The binder covered a surface made mostly of β-strands and edged by loops on the target, a DUF6314 domain-containing protein from Paracoccaceae. It was a 113-residue nanobody, numbered here sequentially along the chain rather than by an antibody scheme. All structures and binding outcomes came from computer prediction, and none was measured.

Target sequence: MTPEHIADFAGRWQLSRRIDDAQAGQVLTFDGLCEIAQTKDGGDWLYREEGHMTLPDGGRMAGTRQYLWRQVGQTIAVFFEDGRFFHDFALEPSVSADHWCDPDQYAVSYDFEDWPNWSATWTVKGPRKDYVMATKFAKFLEK

Starting nanobody sequence: DVQLVESGGGLVQPGGSLRLSCAASESLASLGNLAWYRQGPGEQRELVAVIDPDGMQNYADSVKGRFTISRDNAKNMVYLLMSNLRPEDTAVYYCNRLGRGPWGQGTQVTVSS

Structure prediction before any mutation:
């Protein structure tokens, strides 16, 4: 079973992220919560993360991230909080796409085959970038 | 190599605000993580804030809620907005690519009554 509608993502998710930065020779991790909820005007959905990044030396830093999500047919369009388009993905069990953002090559894959567990993986390569960012989401169980 | 030049430091009273600037010699959009560090008298350099290529902001617990890191890719600038400053924020502040490449001269921030 896989998601068919943006509302299937509603609620709170426990997330874990690993960033393998080959250019810097570093591994960073992030652990926290993600909340996906429709905005008050009933249009777009707010994707919000908060948690802690763990540095290679074990230090921790508090971090946050936001996007806007919008369903367009059978796809979810993702926007930065200032409204600029970021990317989209189809609501299929597994989906991949390449994006050229000069001078960098971005590739994303989403995996919904173990729903409600899901993941997103970014591979980014450019003159000053070479990293893989993998994020895993699990439904946050309140009780 | 990528050059990062800090500016905007100064003397400020406790509770005050300053905005530090970091100018990059190359397109900021093509760079990876960018960070502010600080080094107080007789202390080791410590990481204060990080902004990733997608705009995720990360802060040391000691400054969360008071400091804001941002980037302006069009101007090739990274900023650190510091508010509600305390004497323990007194340090030389450095902009860096999360520990990569040469360190600049830094910019001095002094918080004193």
């Amino acid at each position: 079973m896989t998601p068919e509608h943006i509302a299937d993502f509603a609620g709170r998710w426990q997330l874990s992220r690993r960033i393998d930065d080959a250019q810097a020779g570093q591994v960073l991790t992030f652990d926290g919560l993600c909340e996906i909820a429709q905005t008050k005007d009933g249009g777009d959905w707010l994707y919000r993360e908060e948690g802690h990044m763990t540095l290679p030396d074990g230090g921790r830093m508090a971090g946050t991230r936001q996007y806007l999500w919008r369903q367009v047919g059978q796809t979810i369009a993702v926007f930065f909080e200032d409204g600029r388009f970021f990317h989209d993905f189809a609501l299929e069990p597994s989906v991949s796409a390449d994006h050229w953002c000069d001078p960098d090559q971005y590739a994303v894959s989403y995996d919904f085959e173990d729903w409600p567990n899901w993941s997103a993986t970014w591979t980014v390569k450019g003159p000053r970038k070479d990293y893989v960012m993998a994020t895993k989401f699990a439904k946050f169980l309140e009780k | 190599d990528v050059q990062l030049v800090e500016s905007g430091g100064g003397l400020v009273q406790p509770g005050g605000s300053l905005r530090l600037s970091c100018a990059a010699s190359e397109s900021l959009a093509s760079l990876g993580n960018l960070a502010w560090y600080r080094q107080g008298p007789g202390e080791q350099r410590e990481l204060v804030a990080v902004i990733d290529p997608d705009g995720m902001q990360n802060y040391a617990d000691s400054v969360k809620g008071r400091f804001t890191i941002s980037r302006d890719n069009a101007k090739n600038m990274v900023y650190l907005l510091m508010s509600n400053l305390r004497p323990e924020d007194t340090a030389v502040y450095y902009c860096n690519r999360l520990g990569r490449g040469p360190w600049g001269q830094g910019t001095q921030v002094t918080v004193s009554s």

At the start, the binder's CDR2 ran alongside a target strand, with backbone hydrogen bonds to Ala62 and Thr64. CDR1 lay against target Pro103, Arg128 and Lys129, while CDR3 touched target Gln23 and Ala24. In each round, a script made swaps in the incumbent, the best design so far, and the result was compared with it.

Round 1 made the CDR2 swap Asp52→Phe, which was predicted to boost binding greatly. The aspartate had formed a salt bridge with target Arg65, whereas the phenyl ring packed against target Ile19, Leu28 and Met53. Covering these nonpolar side chains probably repaid the lost charge pair. Nearby, binder Asp54 gained a backbone hydrogen bond to target Tyr67 and contact with Phe86 and Met133. This design became the incumbent.

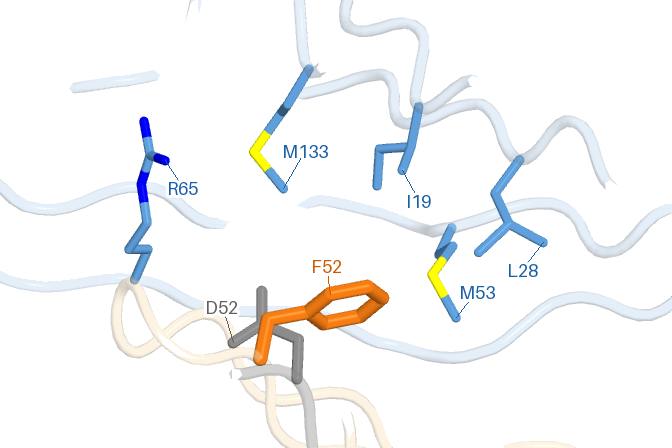
Asp52→Phe, with the old side chain in gray, the new in orange, and target Ile19, Leu28, Met53, Arg65 and Met133 in blue. Dashes in these pictures mark polar contacts in a single prediction; the discussion ignores those that don't recur across predictions.

In round 2, Ser30→Tyr and Leu31→Tyr in CDR1, with Phe52→Thr and Gly55→Tyr in CDR2, were predicted to weaken binding. The tyrosines rested on target Pro103, Arg128 and Phe80, respectively, but Thr52 made no lasting contact. Uncovering the nonpolar patch was a plausible cause, though the swaps were not separated. The incumbent stayed.

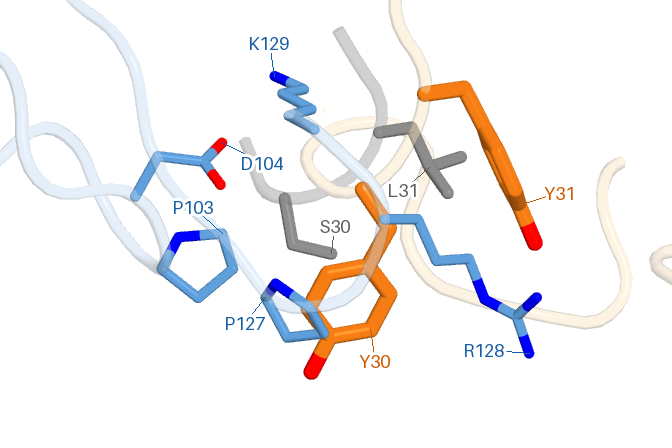
Ser30→Tyr and Leu31→Tyr near target Pro103, Arg128 and Lys129.

Round 3 tested Phe52→Ser alone, and it was predicted to be very harmful. The model could no longer place the nanobody with confidence, so the new contacts could not be read. A small polar side chain presumably could not replace the ring against target Ile19, Leu28 and Met53, and Phe52 was retained.

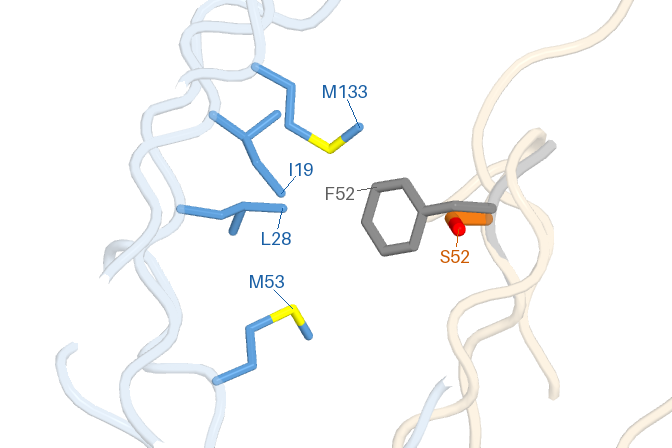
Phe52→Ser with target Ile19, Leu28, Met53 and Met133.

Round 4 combined Val50→Leu, Asp54→Met and Met56→Ile in CDR2 with Arg100→Tyr in CDR3, giving what was expected to be a weaker binder. Leu50 still touched target Met61. Met54 spread over several aromatic residues but gave up the salt bridge that Asp54 had made with target Arg65. Ile56 no longer reached target Phe30 and Met53, and Tyr100 lay on Gln23 instead of Ala24. Either CDR2 loss could have mattered, and the set was discarded.

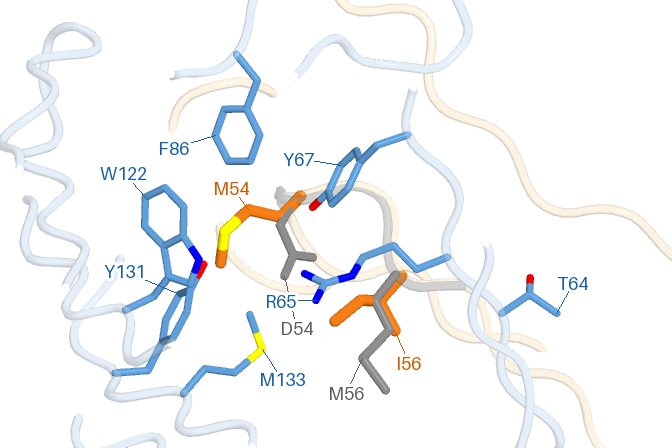
Asp54→Met and Met56→Ile near target Arg65, Tyr67, Phe86 and Met133.

The CDR2 swaps of round 5, Pro53→Asp, Met56→Phe and Gln57→Val, were predicted to strengthen binding. Where the proline had only grazed the target, Asp53 formed a salt bridge with Lys129 and a hydrogen bond to Tyr131. Phe56 kept the methionine's contacts with target Phe30, Met53 and Arg65 and added Ile19, Gly63 and Thr64. Val57 preserved the backbone bond to target Thr64. The charge pair and the broader packing may both have contributed, and all three swaps were carried forward.

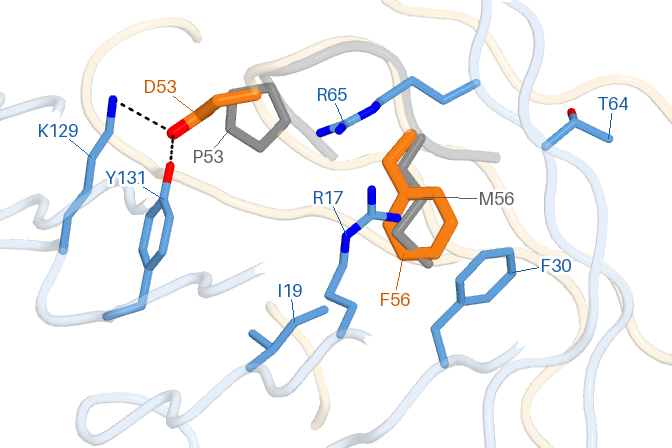
Met56→Phe and Pro53→Asp with target Ile19, Phe30, Arg65, Lys129 and Tyr131.

Round 6 introduced Leu28→Ile and Asn33→Ile in CDR1, Asn58→Ala in CDR2 and Gly99→Asn in CDR3, which together were predicted to be helpful. Neither isoleucine made much contact, and Ala58 only brushed target Met53, Met61 and Gly63, against which the asparagine had packed. The clearest addition was a hydrogen bond from Asn99 to target Gln26, where glycine had offered nothing. Removing an amide from beside the methionines may also have helped. This design became the incumbent.

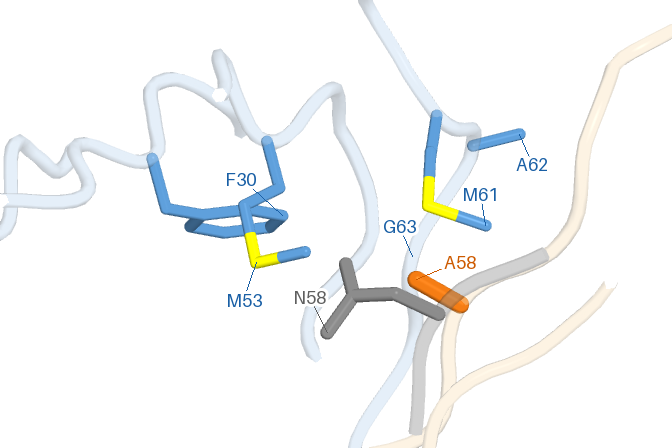
Asn58→Ala beside target Phe30, Met53, Met61, Ala62 and Gly63.

In round 7, the CDR3 swap Arg100→Gln was predicted to be harmless, with no clear gain. Both side chains lay against target Ala24, which suggested that the positive charge mattered little there. The incumbent kept Arg100.

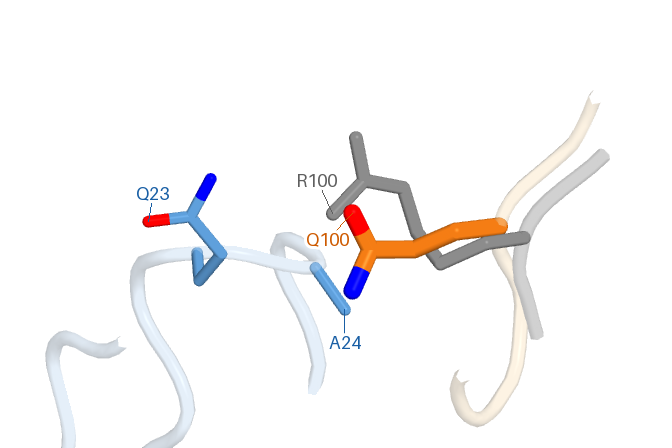
Arg100→Gln next to target Gln23 and Ala24.

Round 8 brought Gly32→Lys in CDR1, Phe52→Ile and Asp53→Gly in CDR2, and Leu98→Glu in CDR3, and was predicted to diminish binding sharply. Lys32 reached target Tyr106, Val124 and Tyr131, but Ile52 made only glancing contact with the nonpolar patch. Gly53 lost the aspartate's bonds to target Tyr106, Lys129 and Tyr131, and Glu98 put a negative charge near target Asp21. CDR1 also lost contacts with target Arg128 and Lys129. Several of these changes probably added up, and none was kept.

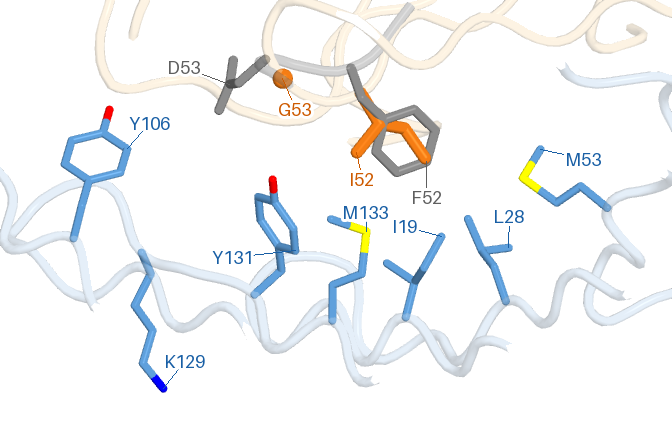
Phe52→Ile and Asp53→Gly with target Ile19, Met53, Tyr106, Lys129 and Tyr131.

The round 9 design, with Glu26→Phe and Ser30→Gly in CDR1, Phe52→Trp in CDR2 and Arg97→Tyr in CDR3, was expected to be a weaker binder. Tyr97 replaced a like-charge approach to target Arg128 with a hydrogen bond, but Phe26 gave up the salt bridge to that same arginine. Gly30 no longer packed on target Pro103. Trp52 touched target Leu28 and Met53 but not Ile19 or Met133, perhaps because the larger ring sat differently. The incumbent was unchanged.

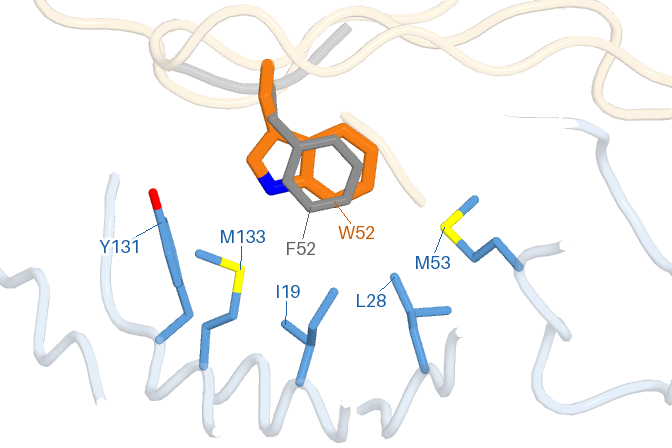
Phe52→Trp among target Ile19, Leu28, Met53, Tyr131 and Met133.

Round 10 paired Val57→Thr with Arg100→Gln and was predicted to leave binding essentially unchanged. Gln100 again touched target Ala24, and Thr57 kept the bond to target Thr64. That bond joined two backbones, which likely explained the tolerance for a different side chain. Neither swap was adopted.

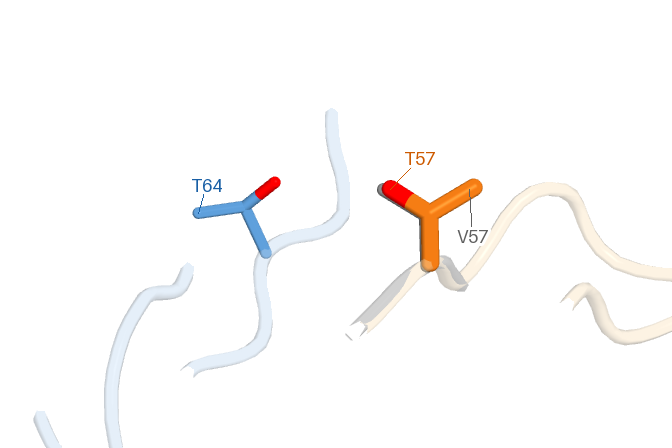
Val57→Thr opposite target Thr64.

In round 11, Glu26→Asp, Ser30→Val and Gly55→Pro were predicted to be harmful. Asp26 kept the salt bridge to target Arg128 and Val30 still met Pro103. Pro55 gained contact with target Phe80, while binder Leu31 lost its packing on Arg128. These small shifts did not clearly explain the result, although proline may have strained a turn that suited glycine. The swaps were dropped.

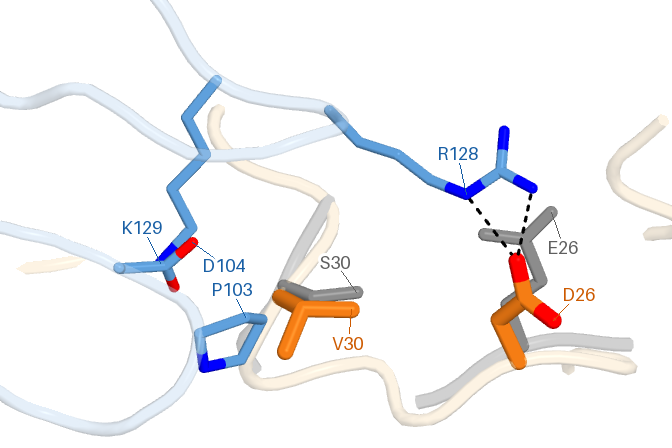
Ser30→Val and Glu26→Asp near target Pro103, Arg128 and Lys129.

Round 12 tried Asp54→Ser and Tyr59→Ile in CDR2, a pair predicted to weaken binding. The backbone bonds from these positions to target Tyr67 and Ala62 survived. Serine, however, reduced the salt bridge with target Arg65 to a neutral hydrogen bond and lost contact with Phe86. The missing charge was the more evident explanation, and the incumbent stood.

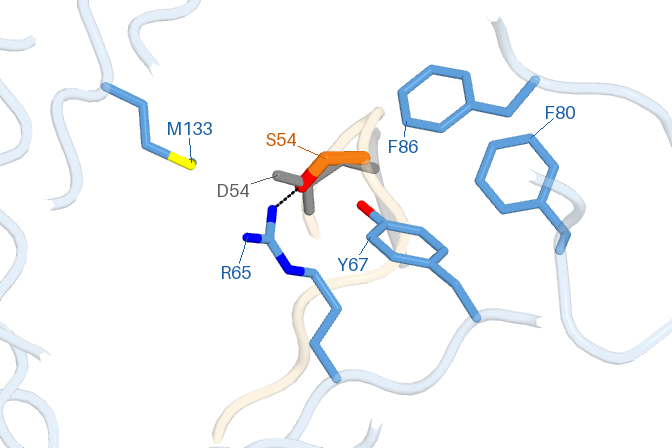
Asp54→Ser with target Arg65, Tyr67 and Phe86.

For round 13, Gly32→Tyr and Asp54→Glu were predicted to have little net effect. Glu54 preserved the salt bridge with target Arg65 and the backbone bond to Tyr67. Tyr32 reached target Ile19 and Tyr131, which glycine had not, while binder Phe52 exchanged contact with Met133 for Leu28. Gains and losses may have cancelled, and the pair was not carried forward.

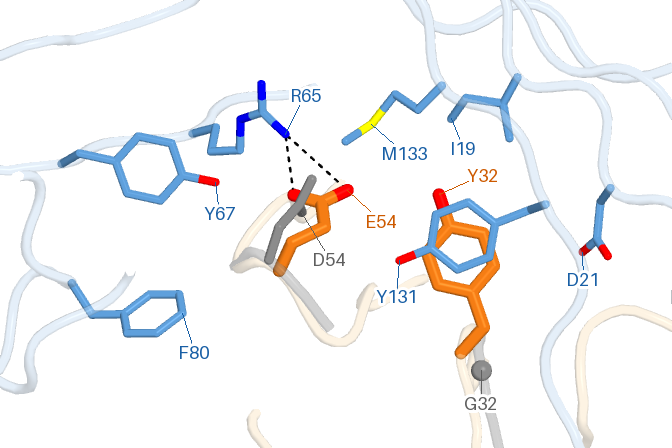
Asp54→Glu and Gly32→Tyr with target Ile19, Arg65, Tyr67 and Tyr131.

Round 14 combined Phe52→Tyr, Tyr59→Ser and Leu98→Ile, which were predicted to diminish binding. Tyr52 kept target Ile19 and Met133 but lost Met53, possibly because its hydroxyl suited the nonpolar patch poorly. Ser59 retained the backbone bond to target Ala62, and Ile98, like leucine, hardly engaged the target. Binder Val50 also slipped off target Met61. The incumbent remained.

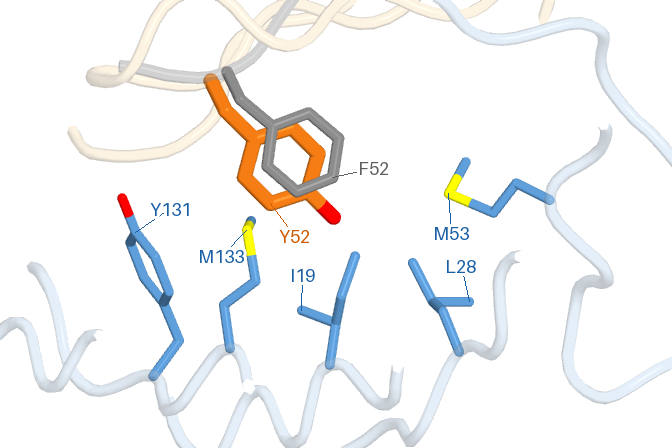
Phe52→Tyr among target Ile19, Leu28, Met53 and Met133.

Round 15 made the swaps Asp53→Tyr, Asp54→Tyr, Val57→Ser and Arg100→His, and the product was expected to be a weaker binder. Tyr53 packed against target Phe80, Cys101 and Tyr106 and hydrogen-bonded to His99, while Tyr54 lay on Arg65, Phe86 and Met133. Ser57 kept its backbone bond, and His100 only skimmed target Ala24. The added packing apparently did not make up for losing the salt bridges to target Lys129 and Arg65, and the design was set aside.

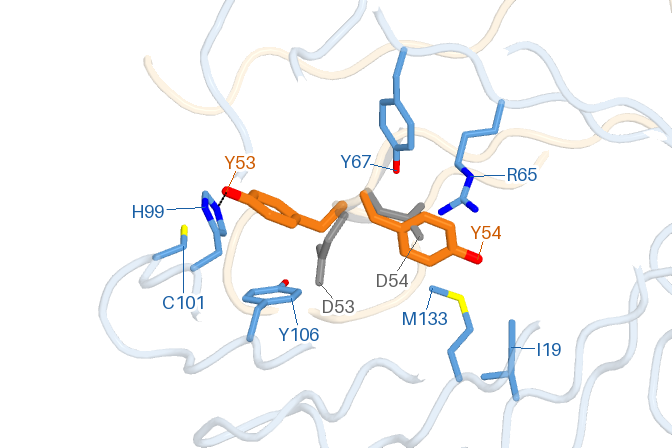
Asp54→Tyr and Asp53→Tyr with target Arg65, Tyr67, His99, Cys101 and Tyr106.

In round 16, Phe56→Trp alone was predicted to be harmful. The indole reached further, to target Arg17, Ile19 and Met133, but lost Gly63. Meanwhile binder Phe52 shifted from target Ile19 to Leu28, and Asp54 lost its packing on Arg65. The larger ring seemed to crowd its neighbors despite touching more of the target, and Phe56 was kept.

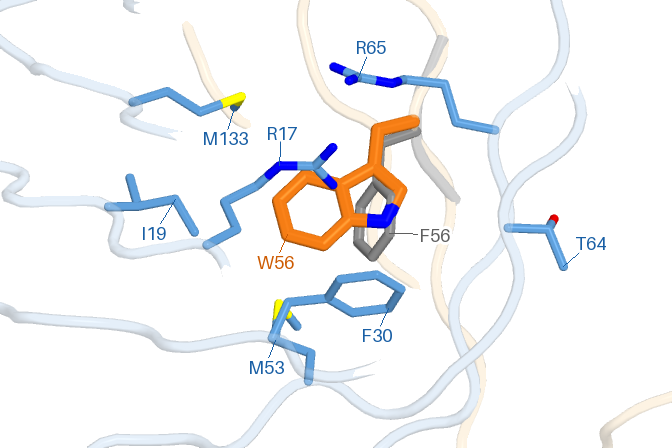
Phe56→Trp with target Arg17, Ile19, Phe30, Met53, Arg65 and Met133.

Round 17 changed CDR1 with Ser30→Thr and Gly32→Phe, which were predicted to boost binding. Thr30 met target Pro103 as serine had. Phe32 packed against target Ile19, Asp21, Tyr131 and Met133, extending the surface covered by binder Phe52, although Asp54 lost some packing. The new ring was the likelier contributor, but it was not tested alone, and the similar Tyr32 had brought no net gain alongside Glu54. Both swaps entered the incumbent.

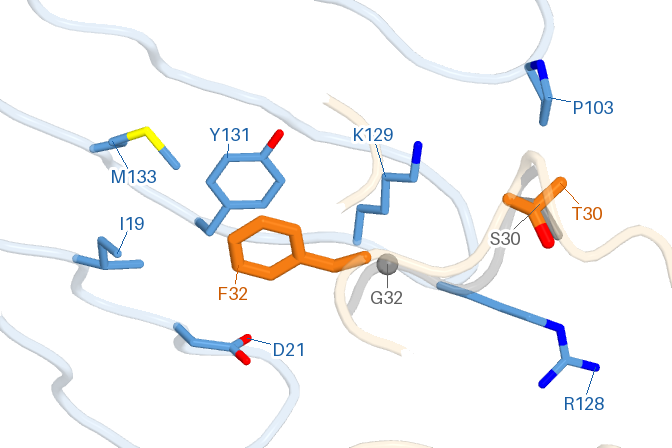
Gly32→Phe and Ser30→Thr with target Ile19, Asp21, Pro103, Tyr131 and Met133.

In round 18, Thr30→Ser, Leu31→Asp, Asp54→Asn and Ala58→Phe were predicted to weaken binding severely. Ser30 moved from target Pro103 to Arg128, and Asp31 formed a salt bridge with that arginine while binder Glu26 lost its own. Neutral Asn54 could not pair its charge with target Arg65 as aspartate had. Phe58 spread from target Met61 onto Phe30, Met53, Ala62 and Gly63, and may have crowded the adjacent rings, since Phe52 lost Met133. No single cause could be assigned, and the incumbent was retained.

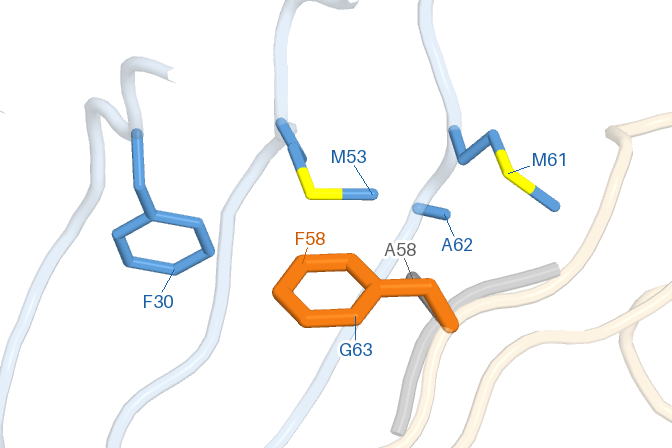
Ala58→Phe against target Phe30, Met53, Met61, Ala62 and Gly63.

The best design overall was that of round 17, carrying the swaps from rounds 1, 5, 6 and 17. Its interface was modelled with confidence, and it was expected to be a much stronger binder than the starting nanobody.

Final nanobody sequence: DVQLVESGGGLVQPGGSLRLSCAASESIATLFILAWYRQGPGEQRELVAVIFDDGFVAYADSVKGRFTISRDNAKNMVYLLMSNLRPEDTAVYYCNRLNRGPWGQGTQVTVSS

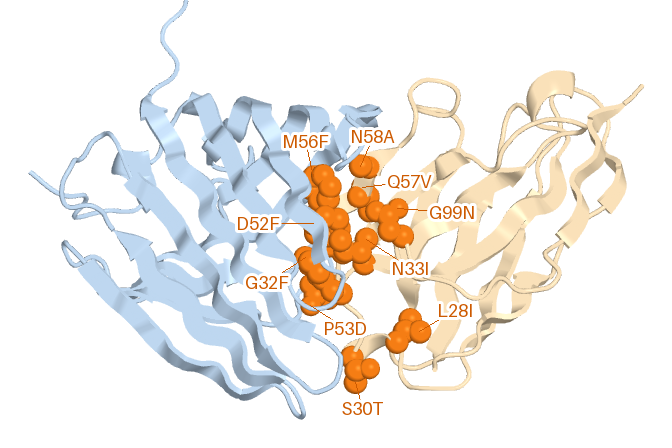
The final complex, with the target in pale blue, the binder in pale orange, and side chains that differ from the start as orange spheres.

For this target, the predictions favored phenylalanines over the nonpolar surface formed by target Ile19, Phe30, Met53, Tyr131 and Met133. The evidence was firmest at binder position 52, where phenylalanine far outperformed aspartate and serine, and designs with threonine, isoleucine, tyrosine or tryptophan all fared worse. Phenylalanine was also preferred to tryptophan at position 56, and it appeared useful at 32.

Around this core, the predictions favored acidic side chains facing the target's basic residues: Asp53 at Lys129, aspartate or perhaps glutamate at position 54 for Arg65, and Glu26 at Arg128. Every design that removed one of these charges was predicted to bind more weakly, though always with other swaps present. The favored design also kept the backbone pairing of positions 57 and 59 with target Thr64 and Ala62, a glycine at 55, a small residue at 58, and Asn99 at target Gln26. Positions 57 and 100 tolerated the modest changes to threonine and glutamine. The predictions argued against small polar residues at 52, oversized rings in the core, and trading the salt bridges for extra packing.